# Mutating a minibinder against phosphoadenylyl-sulfate reductase

The target is phosphoadenylyl-sulfate reductase (thioredoxin) from Polyangiaceae.

Target sequence: MRITERHLEPLNRRFQGAPPVELLRFVRESFGPRAAIMSSMQRAGTALCHMADRAGLSFDVVFVDTGVLHAETLATRDELARTHPNLRVVTLSPERSFAQQTREEGLLYLSKEGQERCCDLRKSAPLSAIRGRYDALVAALRRGEGGARAKVAPFGLDPANNTLRVHPFASLTGEELDAYFAAHEDALENPLHGMGFRTIGCFPCTTPVLPDEPERAGRWRHLASVEYCGINPVDRGDTDGGVDLDDRYERLFAA

Starting binder: MILKILNKYLPKILEEEDIIHVHIYGTPTKEDEKKILKEIKELFKDSKATIYVTTADAKELKLER

Backbone model:
């Protein structure tokens, strides 16, 4: 059956402002093992993973190792896998090493066009390995992050990858996220956040930020107008169209 | 070896196969850029790898070998 934005309207009304754990439970009950969490091991994503594990909800956690992540990010992935028995980390990697890419194509990230190709080669292309494996991908995006994400809803579409996108933290404020970590000492937080990194990506394209700078000012600081790598459809502005799902899900969209 | 000026700018070094990528998070002055390049040359003087040096706000620092 083909799912469009109209089919999502009743679900988005139902889960508007709902506790995030209720949406996580609904997704697990509705999609079973065909729902996964996508996480880059930033603080919102690790809080989401902790919430799911603490609620006894099983998910694969899809993580892309670009080959140019900080050691702290890789260590966070490893510790999450060790301490969250309900979660299973699925690591995806580019076909070429960063050395091989650089030898063949140079330092792509230094220009706008090259950065787009670099992110495609090292982030988007590895996601092809899970094409058809999941019907729903859960991410920790929040409207409070601003920009393109100001429009994020509990349910969205990714027509390019034929998946639903789910955002349990869509209505979560930064203060509520901070409160979650204060209440749960065993929730993992990437150590880079304590070093001034408000967002975290590949080490050549990520810097610490000053207290009065925008949260994403450290991402692609060397490139004008680059804000996102395009993994999330809401960031691309490419949510129009539909997703083809198995008819077994028909009753989820009945209203 | 003590990398006095390089360490001031929070370097990340990737050594992989036949490349060395030195990425610097700080924004070095033009004088510090020269000192950084001198330290990197000395650090990797025995290496045959291609060395790329980049900064957070500059594209690439030219390393002469």
């Amino acid at each position: 059956m083909r799912i469009t934005e109209r089919h999502l309207e009743p679900l988005n009304r139902r889960f508007q402002g709902a506790p995030p754990v209720e949406l996580l439970r609904f997704v697990r009950e509705s999609f079973g093992p065909r729902a996964a969490i996508m996480s880059s091991m930033q603080r919102a994503g690790t809080a989401l993973c902790h919430m799911a594990d603490r609620a006894g909800l099983s998910f694969d956690v899809v993580f892309v190792d670009t080959g140019v992540l900080h050691a702290e990010t890789l260590a966070t992935r490893d510790e999450l896998a060790r301490t969250h028995p309900n979660l299973r980390v699925v690591t995806l990697s580019p076909e070429r090493s960063f050395a091989q890419q650089t030898r063949e194509e140079g330092l792509l990230y230094l220009s706008k066009e090259g950065q787009e190709r670099c992110c495609d080669l090292r982030k988007s292309a590895p996601l092809s390995a899970i094409r058809g494996r999941y019907d729903a991908l859960v991410a920790a995006l929040r409207r409070g992050e601003g920009g393109a994400r100001a429009k994020v809803a509990p349910f969205g579409l990714d027509p390019a990858n034929n998946t639903l996108r789910v955002h349990p933290f869509a209505s979560l404020t930064g203060e509520e996220l901070d409160a979650y970590f204060a209440a749960h000492e065993d929730a993992l937080e990437n150590p880079l956040h304590g070093m001034g990194f408000r967002t975290i990506g590949c080490f050549p394209c990520t810097t610490p930020v000053l207290p009065d700078e925008p949260e994403r000012a450290g991402r692609w600081r060397h490139l004008a107008s680059v804000e996102y790598c395009g993994i999330n459809p809401v960031d691309r502005g490419d949510t129009d169209g539909g997703v083809d799902l198995d008819d077994r899900y028909e009753r989820l969209f009945a209203a | 070896m003590i990398l006095k000026i390089l360490n001031k700018y929070l370097p990340k070094i990737l050594e992989e196969e036949d490349i060395i990528h030195v990425h610097i998070y700080g924004t070095p002055t033009k004088e510090d850029e020269k000192k950084i390049l001198k330290e990197i040359k000395e650090l990797f003087k025995d290496s045959k790898a291609t060395i790329y040096v980049t900064t957070a706000d500059a594209k690439e620092l030219k390393l002469e070998r």

All structures and changes in binding described here are predictions, not measurements.

## 1. p.His23Tyr/p.Lys59Met

The binder mutations p.His23Tyr/p.Lys59Met are predicted to be very harmful. In the starting design, His23 on the third strand lies against target Phe203 and Pro204, while Lys59, in a loop, has no lasting partner. The mutant cannot be placed reliably on the target. Tyrosine may be too bulky here, but the two mutations cannot be separated. The starting design remains the baseline.

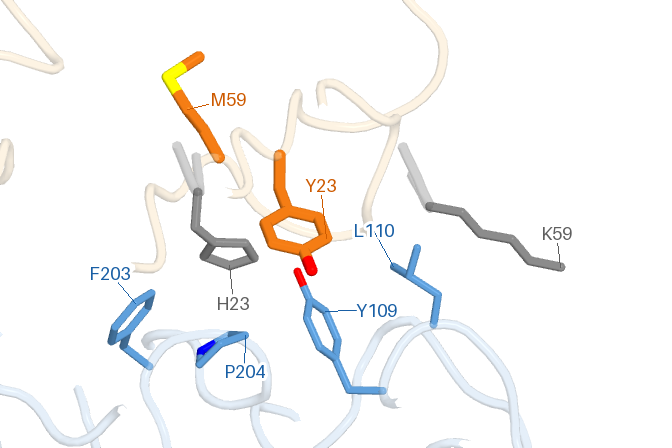
The p.His23Tyr/p.Lys59Met mutant is laid onto the baseline pose near target Tyr109, Leu110, Phe203 and Pro204, with old side chains gray, new ones orange and target residues blue. These views use one predicted model apiece and draw its polar contacts as dashes; the description keeps to bonds found in a majority of the models.

## 2. p.Ala58Gly/p.Glu60Lys

With p.Ala58Gly/p.Glu60Lys, predicted binding is much stronger. Both positions are in a loop. Ala58 has no regular contact, and Gly58 only grazes target Leu110 and His222. Lys60, like the glutamate before it, brushes target Leu107 and Leu110. Elsewhere, binder Ile19 replaces Asp18 in packing against target Arg103. These small shifts do not explain so large a gain. Both mutations enter the baseline.

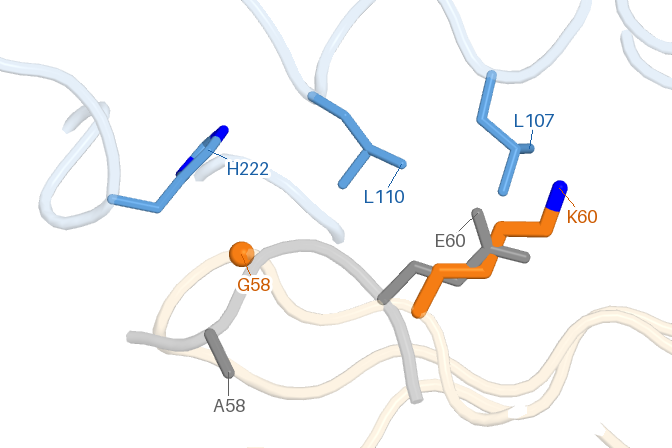
The p.Ala58Gly/p.Glu60Lys mutations are shown with target Leu107, Leu110 and His222.

## 3. p.His21Tyr

The calculation favors p.His21Tyr. On the third strand, His21 hydrogen-bonds to target Tyr109 and rests against it and Pro204. Tyr21 instead lies against target Phe98, Thr102 and Leu107, and hydrogen-bonds to Thr102 and the Phe98 backbone. A longer ring tipped with a hydroxyl probably suits this patch, which offers both nonpolar surface and polar partners. Tyr21 is carried forward.

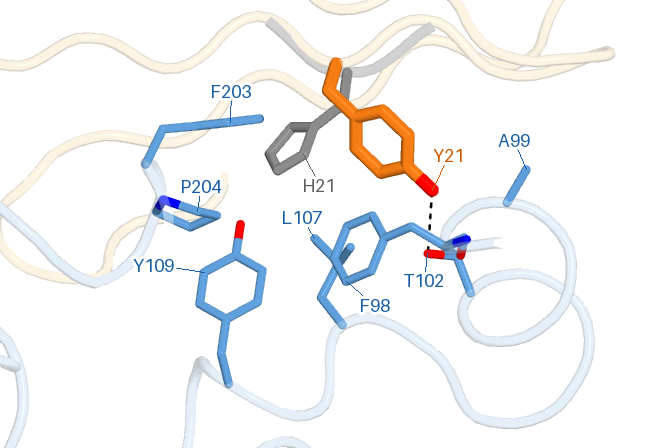
The p.His21Tyr mutation is shown among target Phe98, Thr102, Leu107 and Tyr109.

## 4. p.Glu17Asp/p.Ile19Val

For p.Glu17Asp/p.Ile19Val, the predicted effect is strongly negative. In its loop, Asp17 retains the hydrogen bond to target Ser97 and the contact with Ala99, but loses glutamate's salt bridge to Arg103. On the third strand, Val19 still meets target Ala99 but not Thr102, which isoleucine reaches. Each side chain is a carbon shorter, so lost reach at either position is a plausible cause. Neither is kept.

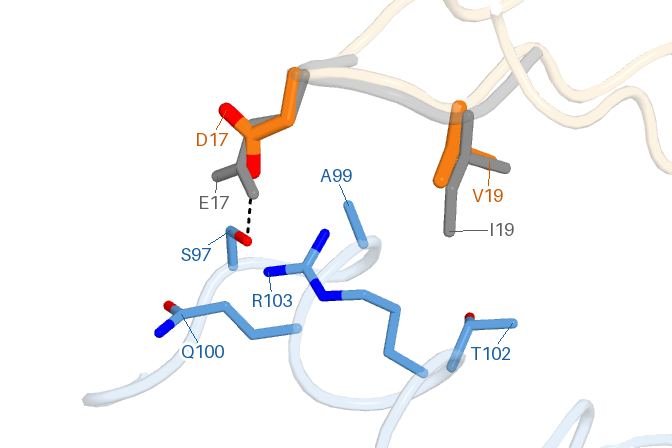
The p.Glu17Asp/p.Ile19Val mutations are shown with target Ser97, Ala99, Thr102 and Arg103.

## 5. p.Glu17Asp/p.Tyr21Phe

The pair p.Glu17Asp/p.Tyr21Phe is heavily disfavored by the calculation. No dependable binding arrangement emerges, so the new contacts are unknown. Phenylalanine lacks the hydroxyl available to Tyr21 for bonding with target Phe98 and Thr102, and Asp17 may again fall short of target Arg103. Either could contribute, and the baseline stands.

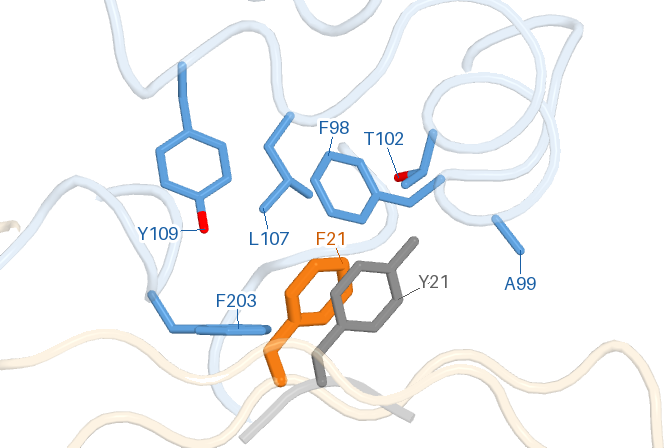
The p.Tyr21Phe mutation, with the mutant laid onto the baseline pose, is shown near target Phe98, Thr102 and Leu107.

## 6. p.Pro11Val/p.Asp57Met

The modelled interaction gets stronger with p.Pro11Val/p.Asp57Met. Position 11, on the second strand, has no consistent target contact as either residue. In the loop, Asp57 only skims target His222, whereas Met57 settles against Arg221, whose long side chain can accommodate a nonpolar neighbor.

Binder Ile2 also gains contact with target His70 and Met195. Binder Tyr25 picks up target Thr206 while giving up its packing and backbone hydrogen bond with Phe203. The added packing may explain the gain, though neither mutation can be credited alone. Both join the baseline.

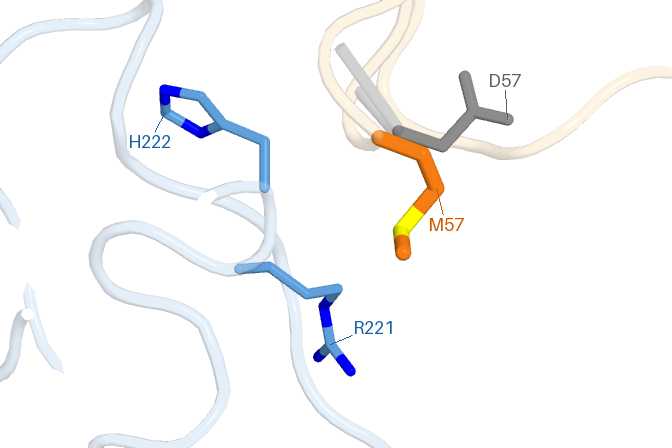
The p.Asp57Met mutation is shown beside target Arg221 and His222.

## 7. p.Tyr52Phe

The mutation p.Tyr52Phe is predicted to be harmless, with no clear gain. On the fourth strand, either ring sits against target Thr102 and Leu107. Tyr52 makes no hydrogen bond to the target, which probably explains why its hydroxyl is dispensable. The baseline keeps tyrosine.

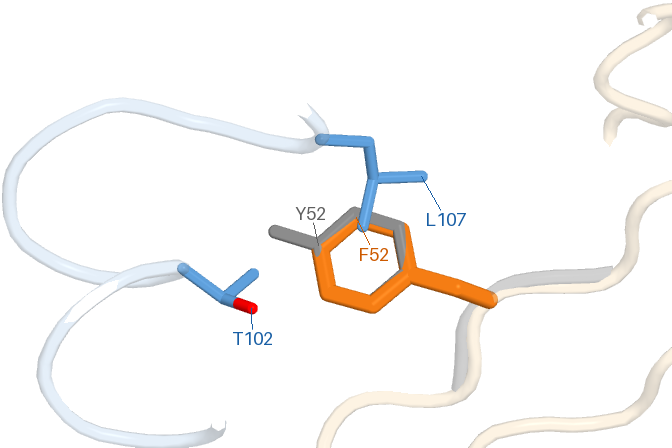
The p.Tyr52Phe mutation is shown with target Thr102 and Leu107.

## 8. p.Tyr21Pro

Predicted binding is much weaker with p.Tyr21Pro. Proline still touches target Phe98 and Phe203, but loses tyrosine's hydrogen bonds and its packing against Thr102 and Leu107. Binder Glu16 also loses its hold on target Phe98 and Ala99. Proline lacks a backbone NH and fits strands poorly, so it may distort the neighboring structure as well. It is not kept.

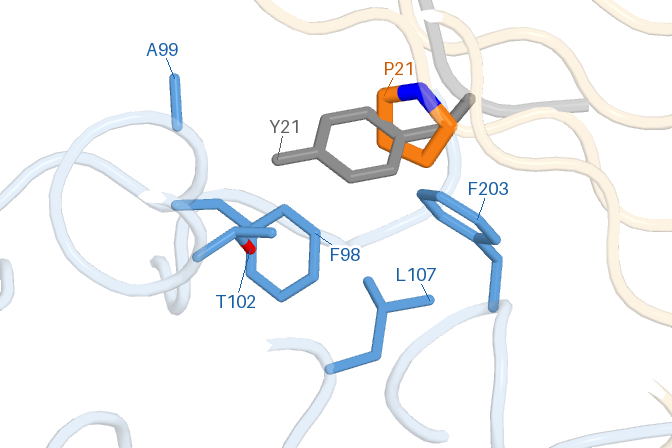
The p.Tyr21Pro mutation is shown among target Phe98, Ala99, Thr102, Leu107 and Phe203.

## 9. p.Tyr21His

The reversion p.Tyr21His has a negative predicted effect. Histidine preserves packing with target Phe98, Thr102 and Phe203, but misses Leu107 and the hydrogen bonds to Thr102 and the Phe98 backbone. This agrees with mutant 3 and suggests that a ring needs tyrosine's reach to find these polar partners. Tyr21 stays.

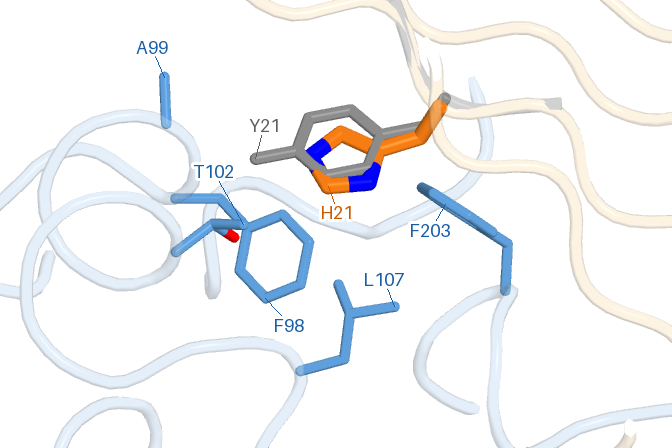
The p.Tyr21His mutation is shown with target Phe98, Thr102, Leu107 and Phe203.

## 10. p.Ala56Ser

With p.Ala56Ser, predicted binding is essentially unchanged. Both residues at this loop position make only glancing contact with target Thr207, Arg221 and His222, and the new hydroxyl finds no target partner. Binder Tyr25 trades packing against target Thr206 for a hydrogen bond to the Phe203 backbone. The baseline retains Ala56.

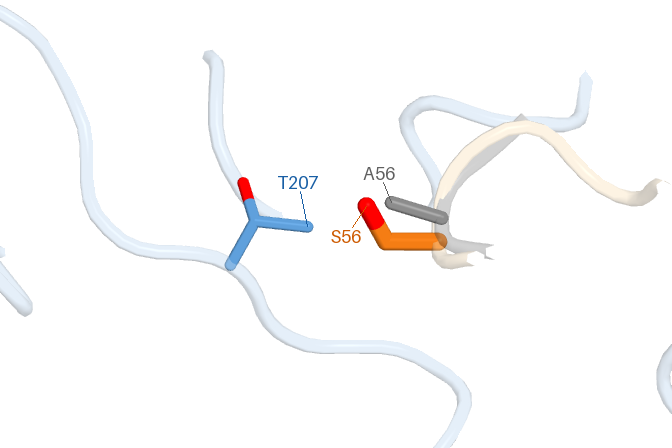
The p.Ala56Ser mutation is shown near target Thr207.

## 11. p.Glu16Lys/p.Tyr25His

The modelled interaction gets far weaker with p.Glu16Lys/p.Tyr25His. Glu16, on the second strand, hydrogen-bonds to the backbone of target Phe98 and Ala99. These residues begin a helix, where exposed NH groups typically welcome a carboxylate. Lysine cannot play that role and only brushes target Gly67 and Ala99.

In its loop, His25 keeps tyrosine's hydrogen bond to target His70 and contact with Phe197, and adds a bond to the Phe203 backbone, but leaves Thr206, Thr207 and Pro208. Binder Ile2 loses its contacts too. New interactions from binder Leu10 and Lys12 apparently cannot compensate, and both mutations are dropped.

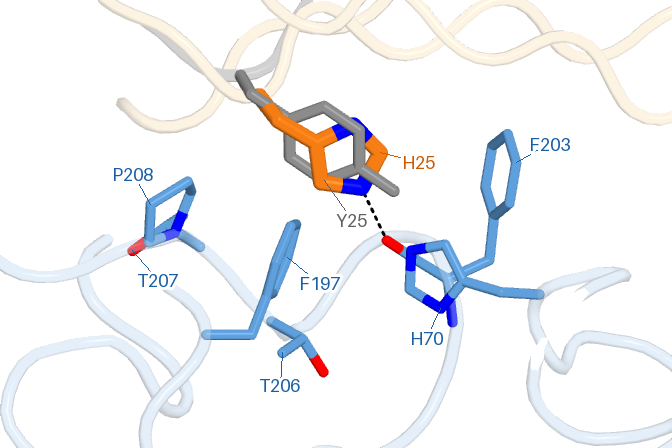
The p.Tyr25His mutation is shown with target His70, Phe197, Phe203, Thr206, Thr207 and Pro208.

## 12. p.Leu14Met/p.Tyr52Val

The calculation neither favors nor disfavors p.Leu14Met/p.Tyr52Val. On the second strand, methionine takes over leucine's packing against target Phe203. Val52 keeps target Leu107 but loses Thr102, while binder Lys60 gains contact with Leu107 as Tyr21 loses it. Positions 14 and 52 appear to tolerate different nonpolar shapes. The baseline is unchanged.

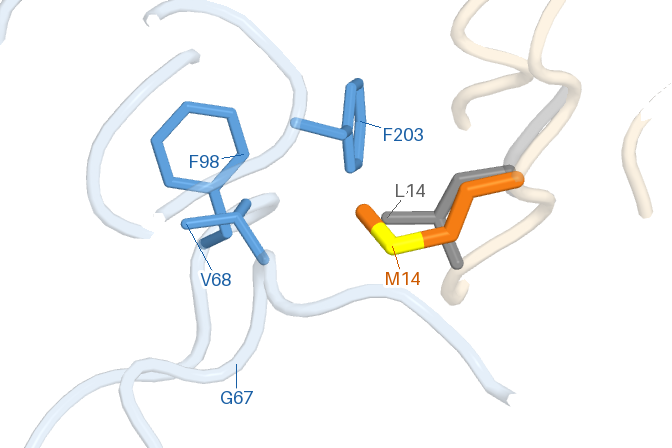
The p.Leu14Met mutation is shown near target Gly67, Val68, Phe98 and Phe203.

## 13. p.Glu16Trp/p.Glu17Asp

The combination p.Glu16Trp/p.Glu17Asp is predicted to be severely harmful. Trp16 lies against target Phe98 and Ala99 without glutamate's backbone hydrogen bonds, and Asp17 has no sustained target contact. Binder Tyr21 swaps its bond to target Phe98 for one to Tyr109, and binder Ile2 disengages. Aromatic packing seems a poor replacement for this polar network. Neither mutation is retained.

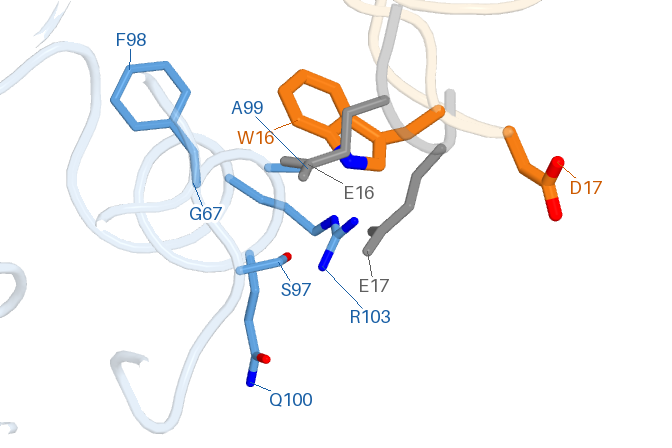
The p.Glu16Trp/p.Glu17Asp mutations are shown with target Ser97, Phe98, Ala99 and Arg103.

## 14. p.Glu16Phe/p.Glu17Gln

For p.Glu16Phe/p.Glu17Gln, predicted binding is far weaker. Phe16 also covers target Phe98 and Ala99 without hydrogen-bonding to them, and Gln17 loses glutamate's contacts with target Ser97, Ala99 and Arg103. As in mutant 13, replacing both glutamates probably removes the polar anchoring at the start of this helix. The baseline keeps them.

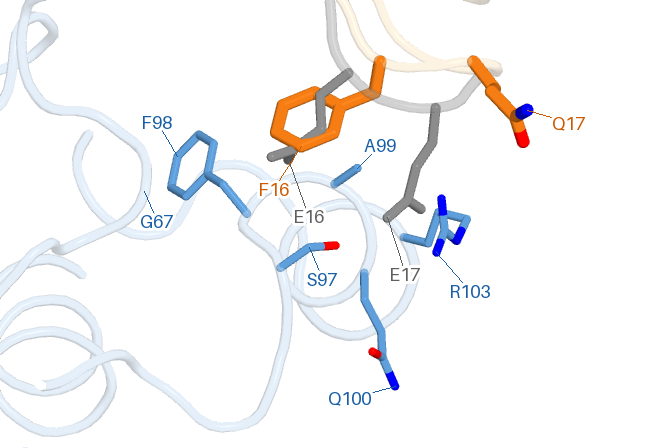
The p.Glu16Phe/p.Glu17Gln mutations are shown with target Ser97, Phe98, Ala99 and Arg103.

## 15. p.Tyr25Asp

The predicted effect of p.Tyr25Asp is large and negative. Tyrosine hydrogen-bonds to target His70 and nestles against Phe197, Thr206, Thr207 and Pro208. Aspartate loses the bond and hardly reaches the rest, and binder Ile2 loses target His70. A short, charged side chain probably leaves this largely nonpolar surface poorly covered. Tyr25 remains.

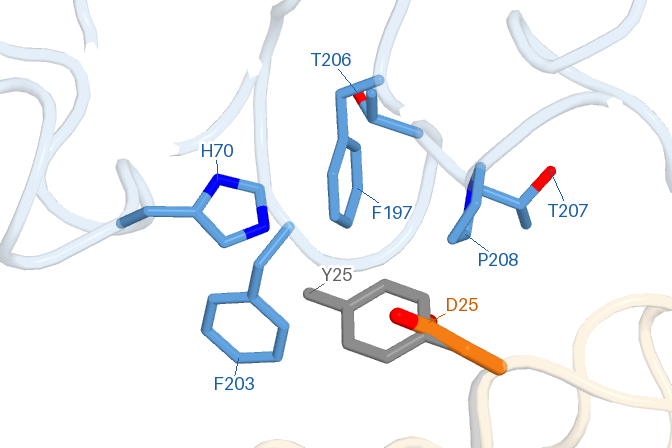
The p.Tyr25Asp mutation is shown among target His70, Phe197, Thr206, Thr207 and Pro208.

## 16. p.Lys12Gln/p.Glu17Gln

The pair p.Lys12Gln/p.Glu17Gln is predicted to be harmless, leaving binding about the same. On the second strand, Gln12 keeps lysine's contact with target Phe203 and adds His70. Gln17 preserves the interactions with target Ser97 and Ala99, and replaces the Arg103 salt bridge with a hydrogen bond. Length and polarity may therefore matter more than charge at position 17, which points toward Phe16 as the main problem in mutant 14. The baseline does not change.

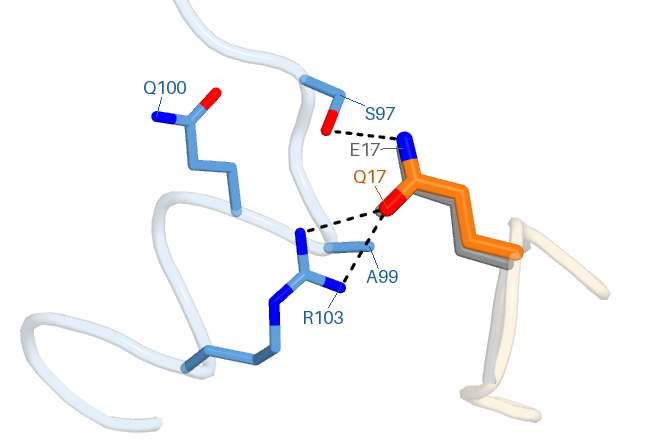
The p.Glu17Gln mutation is shown with target Ser97, Ala99, Gln100 and Arg103.

## The best design and what the predictions favor

The best design is mutant 6, which carries p.Pro11Val/p.His21Tyr/p.Asp57Met/p.Ala58Gly/p.Glu60Lys. Its interface is modelled with confidence, and its predicted binding is much stronger than that of the starting design.

Final binder: MILKILNKYLVKILEEEDIIYVHIYGTPTKEDEKKILKEIKELFKDSKATIYVTTAMGKKLKLER

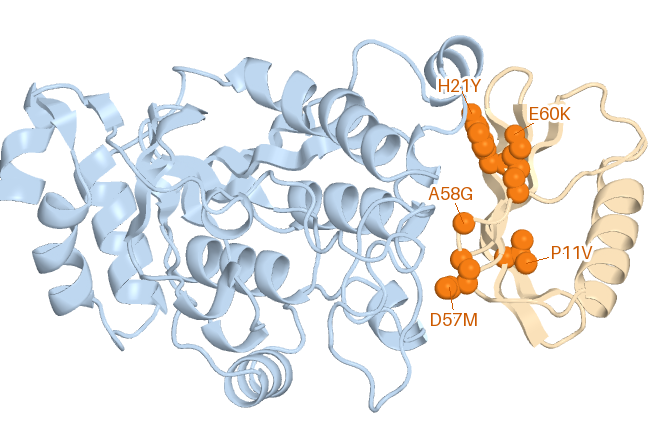
The whole final complex shows the target in pale blue, the binder in pale orange and the side chains that differ from the start as orange spheres.

The predictions favor tyrosine at binder positions 21 and 25, where it combines packing with hydrogen bonds. Tyr21 engages target Phe98, Thr102 and Leu107, while Tyr25 bonds to target His70 and covers Phe197 and Thr206 to Pro208. They also favor glutamate at position 16 for the target backbone at Phe98 and Ala99, and a long polar residue, glutamate or glutamine, at 17 for target Ser97 and Arg103.

Binder Ile19 and His23 supply further packing and are best retained, although neither is tested alone. Positions 14 and 52 accept several nonpolar side chains. Gly58 with Lys60, and Val11 with Met57, are favored as pairs.

The calculations argue against proline or histidine at 21 and aspartate at 25. Aspartate at 17 and basic or aromatic residues at 16 are also best avoided, although that evidence comes only from double mutants.